# Designing a nanobody against an MmcQ/YjbR family protein

The surface covered by the binder was built mainly from helices, with a few loop residues alongside, and it mixed charged side chains with nonpolar ones. It belonged to a MmcQ/YjbR family DNA-binding protein from the Terrabacteria group, of which the sequence here may be a single domain. The binder was a nanobody (VHH) of 115 residues. All structures and binding outcomes were computed, and none came from an experiment.

Target sequence: MSDPATARRLAASLPEAEDQSEPESLAIRLRGKLFAWSYLERVDGTGPRVPQLDVLAVQCAHEEKEALISARPDAFFTTEHYRGYPAVLVRLAEIDDDELRTLLVAAWRMRATKTMARQYADELD

Starting nanobody: QVQLVESGGGLVQAGGSLRLSCAASGFTVSKATMYWYRQAPGKEREWVAAIRRSEGKTEYADSVKGRFTISRDNAKNTVYLQMNSLKPEDTAVYYCYVLKSRIYWGQGTQVTVSA

A model of the two together, with the target as the first chain:
């Protein structure tokens, strides 16, 4: 099982990752663009969105997002807000650290240049 | 393309043993963490065992610790689940699972443990 501290450590450890997280809100970028961040939810439907640290948003191609949710709906989901956005919502307590790392590396690759992906391929194995 | 194929299931009496195999193709098993899950009738799929990438550290659900052993044979690109001291509660379809670029499940193999 994973948790927010582990998620931050794994994401921030990826090559050239930019950790702009706050104590209650994860935000990890590559080349200035988010690839992992805290899910924000409106508690009462009309109030301000607040971070849900046990749920991580991870950059994810739409086809892969649909496949993840179909295969493991206990761990992966989406909302109306995220429906058309290329990110999957991850319940950190429902996946382990290796699964989380695999997803984070995939998200990193979506923000990386081809040169970066080749440069770091062995490290990201 | 990634493919997982389970085999070795069957009917066995309580106290007996079975060895399940998961033959993998499209990736190298030692470079991925490999998992066994099971699903009993009317229940949700549950994790059983894992073998970690690289050094191959093994982990088990509490319900199977001491009775089940996960292992792998890198030359055959195959993961095994040795199941000893089987109980009727172990009756389930057993699935091999890996997360690469996406999640892959095998087709499952039925294990039935009679009282």
């Amino acid at each position: 099982m994973s948790d927010p501290a582990t998620a931050r450590r794994l994401a921030a450890s990826l090559p050239e990752a930019e950790d702009q997280s706050e104590p209650e809100s994860l935000a990890i970028r590559l080349r200035g663009k988010l690839f992992a961040w805290s899910y924000l939810e409106r508690v009462d439907g009309t109030g301000p969105r607040v971070p849900q640290l046990d749920v991580l948003a991870v950059q994810c191609a739409h086809e892969e997002k649909e496949a993840l949710i179909s295969a493991r709906p206990d761990a992966f989901f989406t909302t109306e807000h995220y429906r058309g956005y290329p990110a999957v919502l991850v319940r950190l307590a429902e996946i382990d650290d290796d699964e989380l790392r695999t997803l984070l590396v995939a998200a990193w690759r979506m923000r990386a240049t081809k040169t970066m992906a080749r440069q770091y391929a062995d490290e990201l194995d | 393309q990634v493919q997982l194929v389970e085999s070795g299931g069957g009917l066995v009496q309580a106290g007996g043993s079975l060895r399940l195999s998961c033959a993998a193709s499209g990736f190298t098993v030692s470079k991925a963490t490999m998992y066994w899950y099971r699903q009993a009738p009317g229940k949700e799929r549950e994790w059983v065992a894992a073998i970690r990438r690289s050094e191959g550290k093994t982990e088990y659900a509490d319900s199977v610790k001491g009775r089940f052993t996960i292992s792998r044979d890198n030359a055959k690109n195959t993961v095994y689940l040795q199941m000893n001291s089987l109980k009727p509660e172990d009756t389930a379809v057993y699935y091999c699972y890996v997360l690469k670029s996406r999640i892959y499940w095998g087709q499952g193999t039925q294990v039935t443990v009679s009282a």

Residues were numbered sequentially along each chain, without an antibody numbering scheme. In the starting model, the nanobody's CDR1 and CDR2 loops faced the target's D96, D98 and D125. Its CDR3 lay against the target's E64, L68, A71, R72, F76, E99, T102 and L103. A script chose the mutations, and each trial was built on and compared with the parent sequence, meaning the best design up to that point.

## The aspartate pair and the nonpolar patch

Trial 1 changed T to K at position 33, in CDR1, and was expected to enhance affinity. The threonine had packed against the target's D98 and formed a hydrogen bond to it. The lysine kept that packing and made salt bridges to both D96 and D98. A positive charge on a long, flexible side chain suits neighbouring carboxylates, which probably explained the gain. K33 was carried forward.

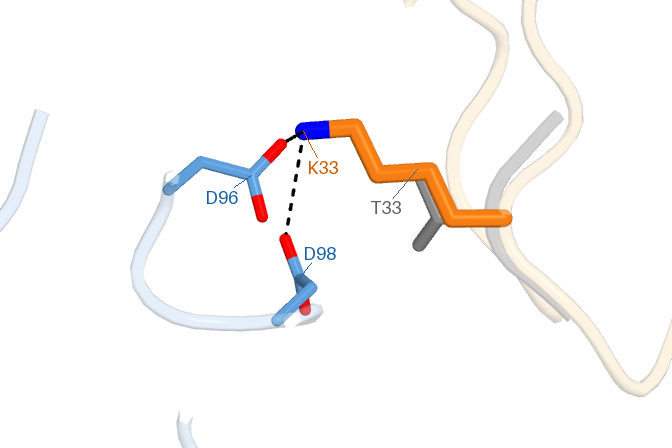
T to K at position 33 beside target D96 and D98, with the old side chain gray, the new one orange and target residues blue, as in all the close-ups. Throughout, dashed lines are the polar contacts of just the one model drawn; the text goes by what most predictions agree on, which may be fewer bonds.

In trial 2, I to R at position 103 of CDR3 was expected to reduce affinity sharply. The isoleucine had rested on the target's L68, A71, R72 and F76, whereas the arginine variant had no reliable binding pose. A long, charged side chain was plausibly a poor match for a largely nonpolar patch bordered by another arginine.

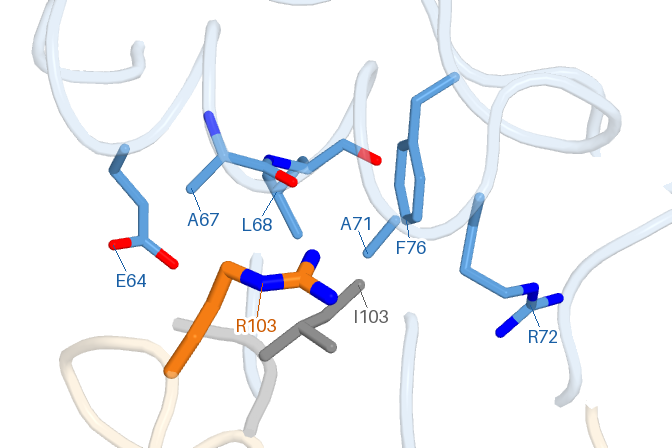
I to R at position 103, with target E64, A67, L68, A71, R72 and F76.

Trial 3 combined Y to W at position 35 with R to P at position 53, and a large loss of affinity was predicted. In the parent sequence, Y35 of CDR1 hydrogen-bonded to the target's D96 and packed on D96 and E99, while R53 of CDR2 hydrogen-bonded to the backbone of target D125. The variant could not be placed with confidence. Tryptophan is bulkier than tyrosine and lacks its hydroxyl, while proline restricts the backbone and cannot donate a hydrogen bond. Either mutation could have been responsible.

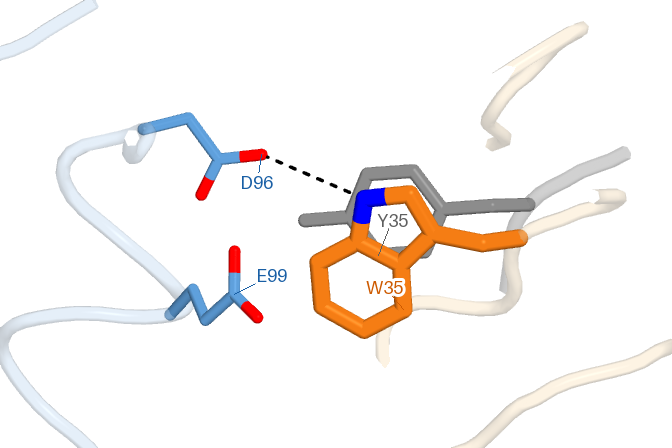
Y to W at position 35, shown with target D96 and E99.

## The rim of the site and its links to the centre

Trial 4 made two CDR3 mutations, K to H at position 100 and R to K at position 102, which together were expected to reduce affinity. Locally, little changed. H100 grazed the target's T102, as the lysine had, and also brushed D125, while K102 packed on target E64 like the arginine before it.

The whole pose shifted, however. The nanobody's K33 lost its salt bridge and packing with D98 and leaned on E99, its Y35 moved its hydrogen bond from D96 to E99, and its R52 came to rest on D96. Changes at the rim had apparently disturbed the hold on the aspartates, though their separate effects were unknown.

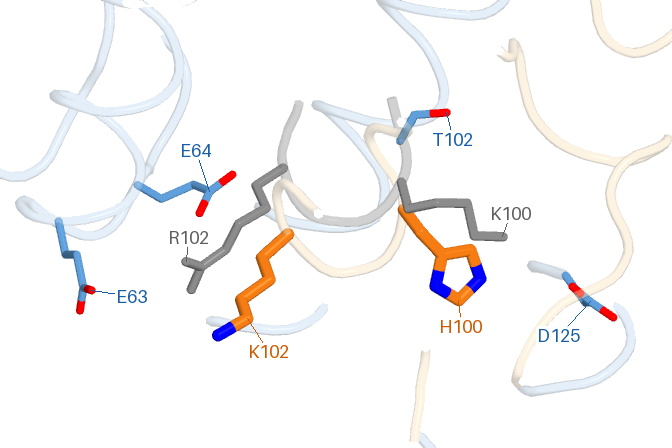
R to K at position 102 and K to H at position 100, with target E63, E64, T102 and D125.

With K to N at position 33, trial 5 was expected to reduce affinity greatly. The lysine's salt bridges to target D96 and D98 gave way to a model with no dependable pose. Asparagine is polar but short and neutral, so this result supported the inference from trial 1 that charge and reach mattered here.

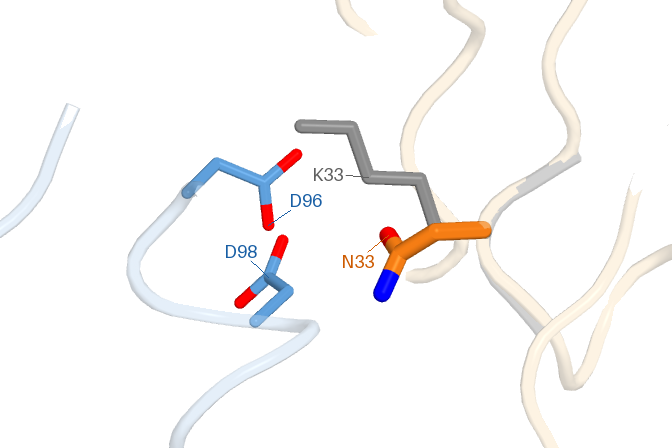
K to N at position 33 next to target D96 and D98.

Trial 6 introduced I to S at position 103, and the expected effect was reduced affinity. The isoleucine's packing on target L68, A71, R72 and F76 was again replaced by an uncertain pose, although the predicted penalty was milder than with arginine. Serine is both smaller and more polar than isoleucine, and this trial alone could not say which difference mattered.

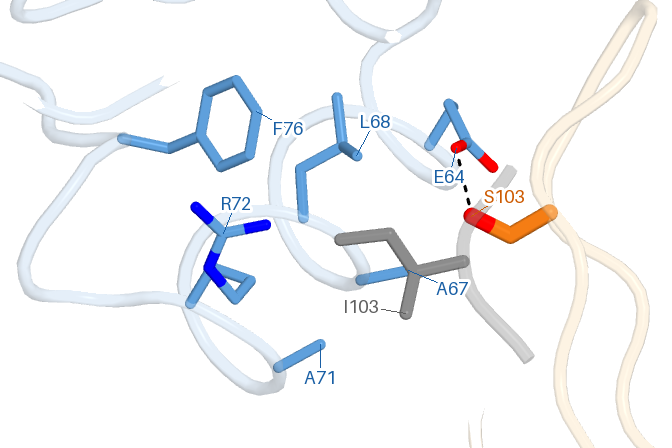
I to S at position 103 among target E64, A67, L68, A71, R72 and F76.

R to H at position 53, in trial 7, was also expected to reduce affinity. The arginine had reached the backbone of the target's D125, but the histidine made no consistent contact with the target. Elsewhere, the nanobody's I103 stopped packing on target R72. The shorter histidine probably could not span the gap to D125. Arginine was favored even though the starting model had put it near the like charge of target R101.

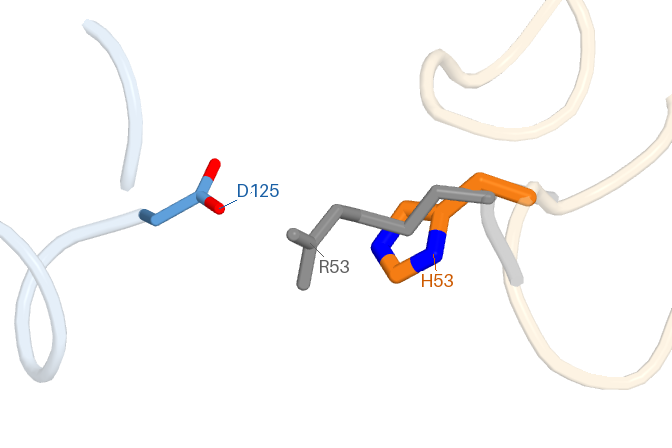
R to H at position 53, drawn with target D125.

## Side-chain shape along the acidic and helical surfaces

Trial 8 tested Y to R at position 35, for which the prediction was a steep fall in affinity. The tyrosine had hydrogen-bonded to target D96 and packed against D96 and E99, and no credible pose emerged without it. An arginine might seem ideal between acidic residues. The result suggested that this position instead relied on the size of the tyrosine ring and the placement of its hydroxyl, a reading also consistent with the tryptophan variant.

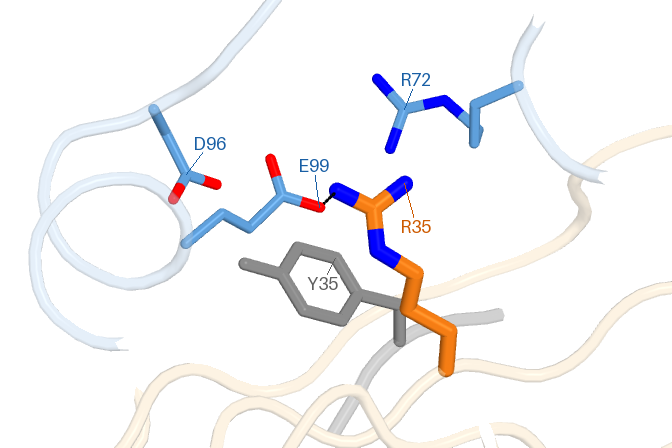
Y to R at position 35, with target R72, D96 and E99.

In trial 9, I to L at position 103 was expected to reduce affinity severely. Where isoleucine had packed on target L68, A71, R72 and F76, leucine left the complex without a well-defined pose. These side chains are equally large and similarly nonpolar, but they branch at different carbons. The contacts did not explain so large an effect, although a tight space sensitive to shape was one possibility.

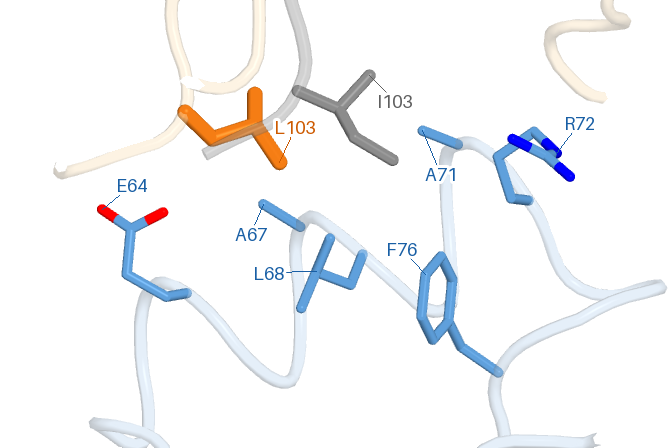
I to L at position 103 against target E64, A67, L68, A71, R72 and F76.

Trial 10 replaced R with S at position 102, a mutation expected to enhance affinity. The arginine had formed a salt bridge with target E64 in the starting design, but in the parent sequence it only packed there. The serine made just glancing contact with E64 and A67, so new contacts did not account for the gain. Perhaps a long side chain that no longer paired its charge cost more to accommodate than it returned. S102 joined K33 in the parent sequence.

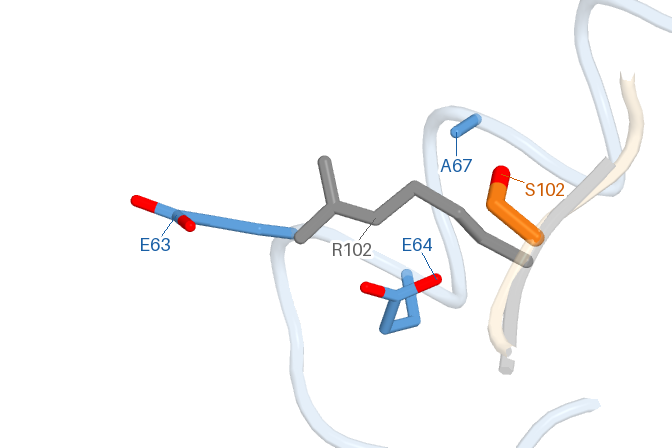
R to S at position 102 near target E63, E64 and A67.

## CDR3 on the helices, CDR1 and CDR2 on the aspartates

Trial 11 paired L to N at position 99 with I to Y at position 103, and affinity was expected to drop substantially. The nanobody's L99 had packed on the target's E99, T102 and L103, and its I103 on L68, A71, R72 and F76. No trustworthy pose was found for the variant. Asparagine put a polar amide where a nonpolar side chain had fitted, and tyrosine added a large ring where space may have been limited. The blame could not be divided between them.

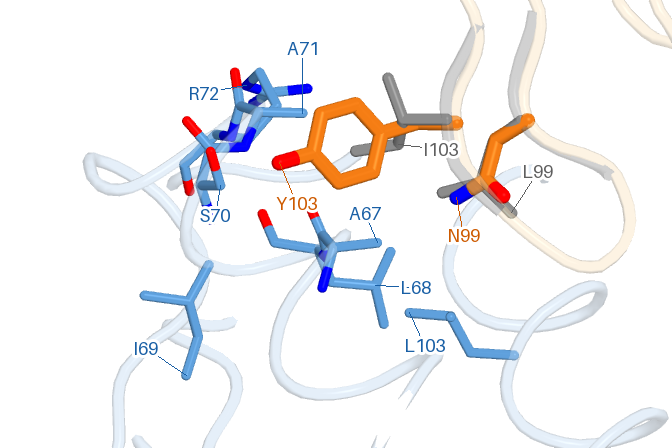
I to Y at position 103 and L to N at position 99, laid onto the earlier design's pose, with target A67, L68, I69, S70, A71, R72 and L103.

Y to F at position 97 of CDR3 was the only mutation in trial 12, and it was expected to reduce affinity greatly. The tyrosine had packed on target R72 and hydrogen-bonded to both R72 and E99. With phenylalanine, the pose became unreliable. Because only the hydroxyl was removed, this was unusually direct evidence for its role. A hydroxyl can both accept and donate hydrogen bonds, which suits a spot between an arginine and a glutamate.

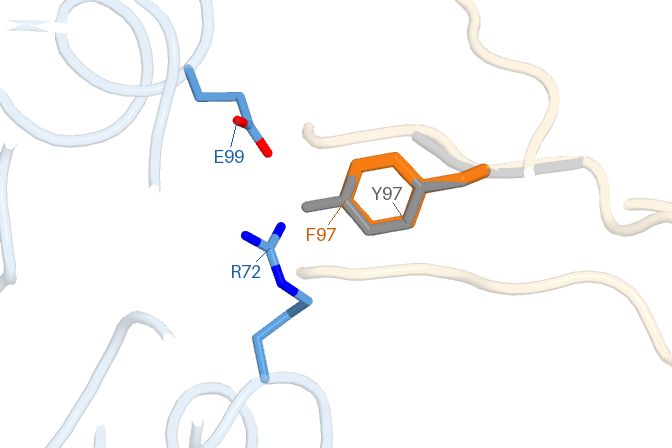
Y to F at position 97, laid onto the earlier design's pose, with target R72 and E99.

Trial 13 brought together R to K at position 52 and I to A at position 103, and the pair was expected to enhance affinity greatly. In CDR2, K52 kept the salt bridge that the arginine had made with target D98. A103 only skimmed target L68, A71 and R72, and lost the isoleucine's contact with F76. New contacts appeared around it. The nanobody's L99 packed on F76, its S102 hydrogen-bonded to the backbone of E64, and its framework residue W105 hydrogen-bonded to the backbone of A71.

One interpretation was that a small, nonpolar residue let CDR3 settle closer to the helix. That would fit the poor predictions for the larger arginine, leucine and tyrosine, and for the small but polar serine. Neither mutation was tested alone, however, so neither could be given the credit. Both entered the parent sequence.

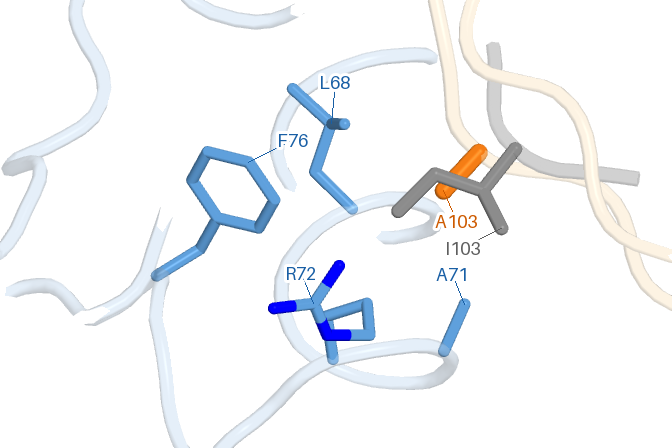
I to A at position 103, with target L68, A71, R72 and F76.

Trial 14 combined Y to F at position 97 with L to F at position 99, and much lower affinity was expected. F97 packed on target A71 and lacked the tyrosine's hydrogen bonds to R72 and E99. F99 still lay on the target's E99, T102 and L103, but traded F76 for L68.

As in trial 4, the nanobody's K33 let go of D98 and its Y35 switched its hydrogen bond from D96 to E99. New contacts between its R53 and target D98 did not compensate. Since the mutation at position 97 had been very damaging alone, the effect of F99 remained unclear.

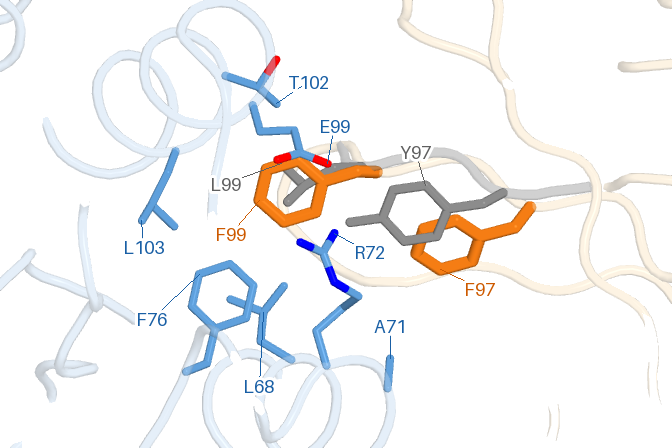
L to F at position 99 and Y to F at position 97, with target L68, A71, R72, F76, E99, T102 and L103.

For trial 15, Y to I at position 97 and S to T at position 102, the prediction was a major reduction in affinity. T102 of the nanobody preserved the serine's packing on target E64 and its hydrogen bond to that residue's backbone. I97, in contrast, made no lasting contact with the target.

Once more the nanobody's K33 left D98, this time forming a salt bridge with E99, and its Y35 moved its hydrogen bond from D96 to E99. Its R45 also gained a hydrogen bond to the backbone of target S70. Loss of the tyrosine was the likelier cause, though it was not isolated here. Y97 seemed to help hold the neighbouring residues in register with the aspartates.

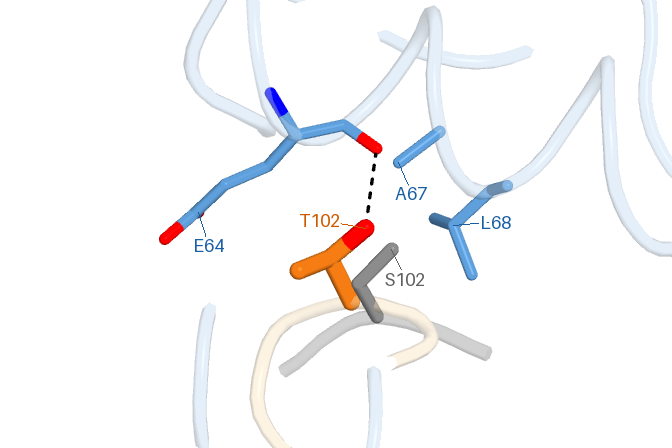
S to T at position 102 beside target E64, A67 and L68.

In trial 16, K to R at position 33 and S to G at position 102 were together expected to reduce affinity steeply. K33 had formed salt bridges with target D96 and D98, and S102 had packed and hydrogen-bonded at E64, but the variant yielded no convincing pose. Arginine kept the charge while adding bulk, and glycine removed a side chain and may have loosened CDR3. Positive charge at position 33 therefore did not guarantee a good prediction, although the glycine could equally have caused the loss.

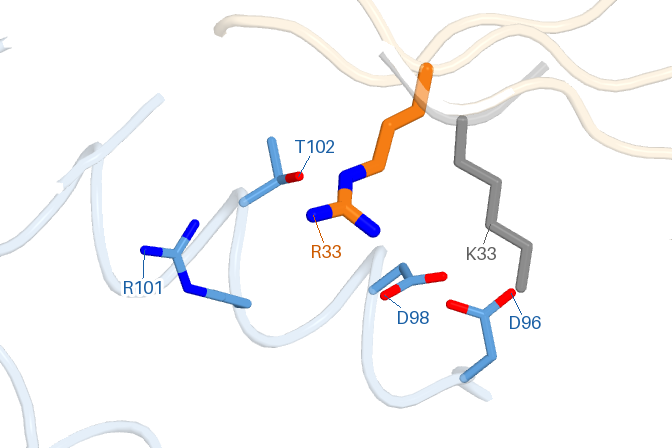
K to R at position 33, with target D96, D98, R101 and T102.

## The whole interface

The best design came from trial 13 and carried T to K at position 33, R to K at position 52, R to S at position 102 and I to A at position 103. It was expected to have much higher affinity than the starting nanobody, and its interface was modelled with confidence.

Final nanobody: QVQLVESGGGLVQAGGSLRLSCAASGFTVSKAKMYWYRQAPGKEREWVAAIKRSEGKTEYADSVKGRFTISRDNAKNTVYLQMNSLKPEDTAVYYCYVLKSSAYWGQGTQVTVSA

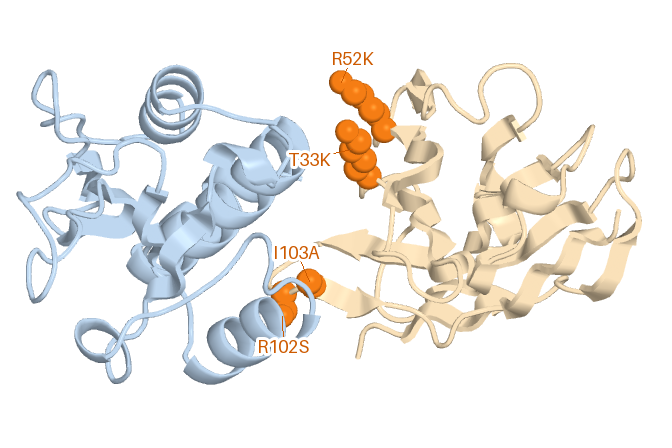
The final complex, with the target pale blue, the nanobody pale orange and the side chains that differ from the start as orange spheres.

Against the target's acidic residues, the predictions favored lysine at nanobody position 33 to pair with D96 and D98, lysine or possibly arginine at 52 for D98, and arginine at 53 to reach the backbone of D125. They favored tyrosine at 35 for D96 and at 97 for R72 and E99. The nanobody's K31, paired with D125, and its S101 and W105, bonded to E64 and A71 respectively, also contributed contacts but were never varied.

Along the helices, the favored arrangement was a nonpolar leucine at nanobody position 99, lying on target F76, E99, T102 and L103, with a small serine at 102. Alanine at 103 completed it, with the caveat that it was only seen alongside K52.

The predictions argued against removing the hydroxyl at position 97, shortening the basic side chains at 33 and 53, or putting arginine at 35 merely because acids lay nearby. At 103 they disfavored arginine, serine and even leucine. Whenever a pose drew the nanobody's K33 away from D98 and its Y35 hydrogen bond away from D96, predicted affinity fell, whatever new contacts it offered.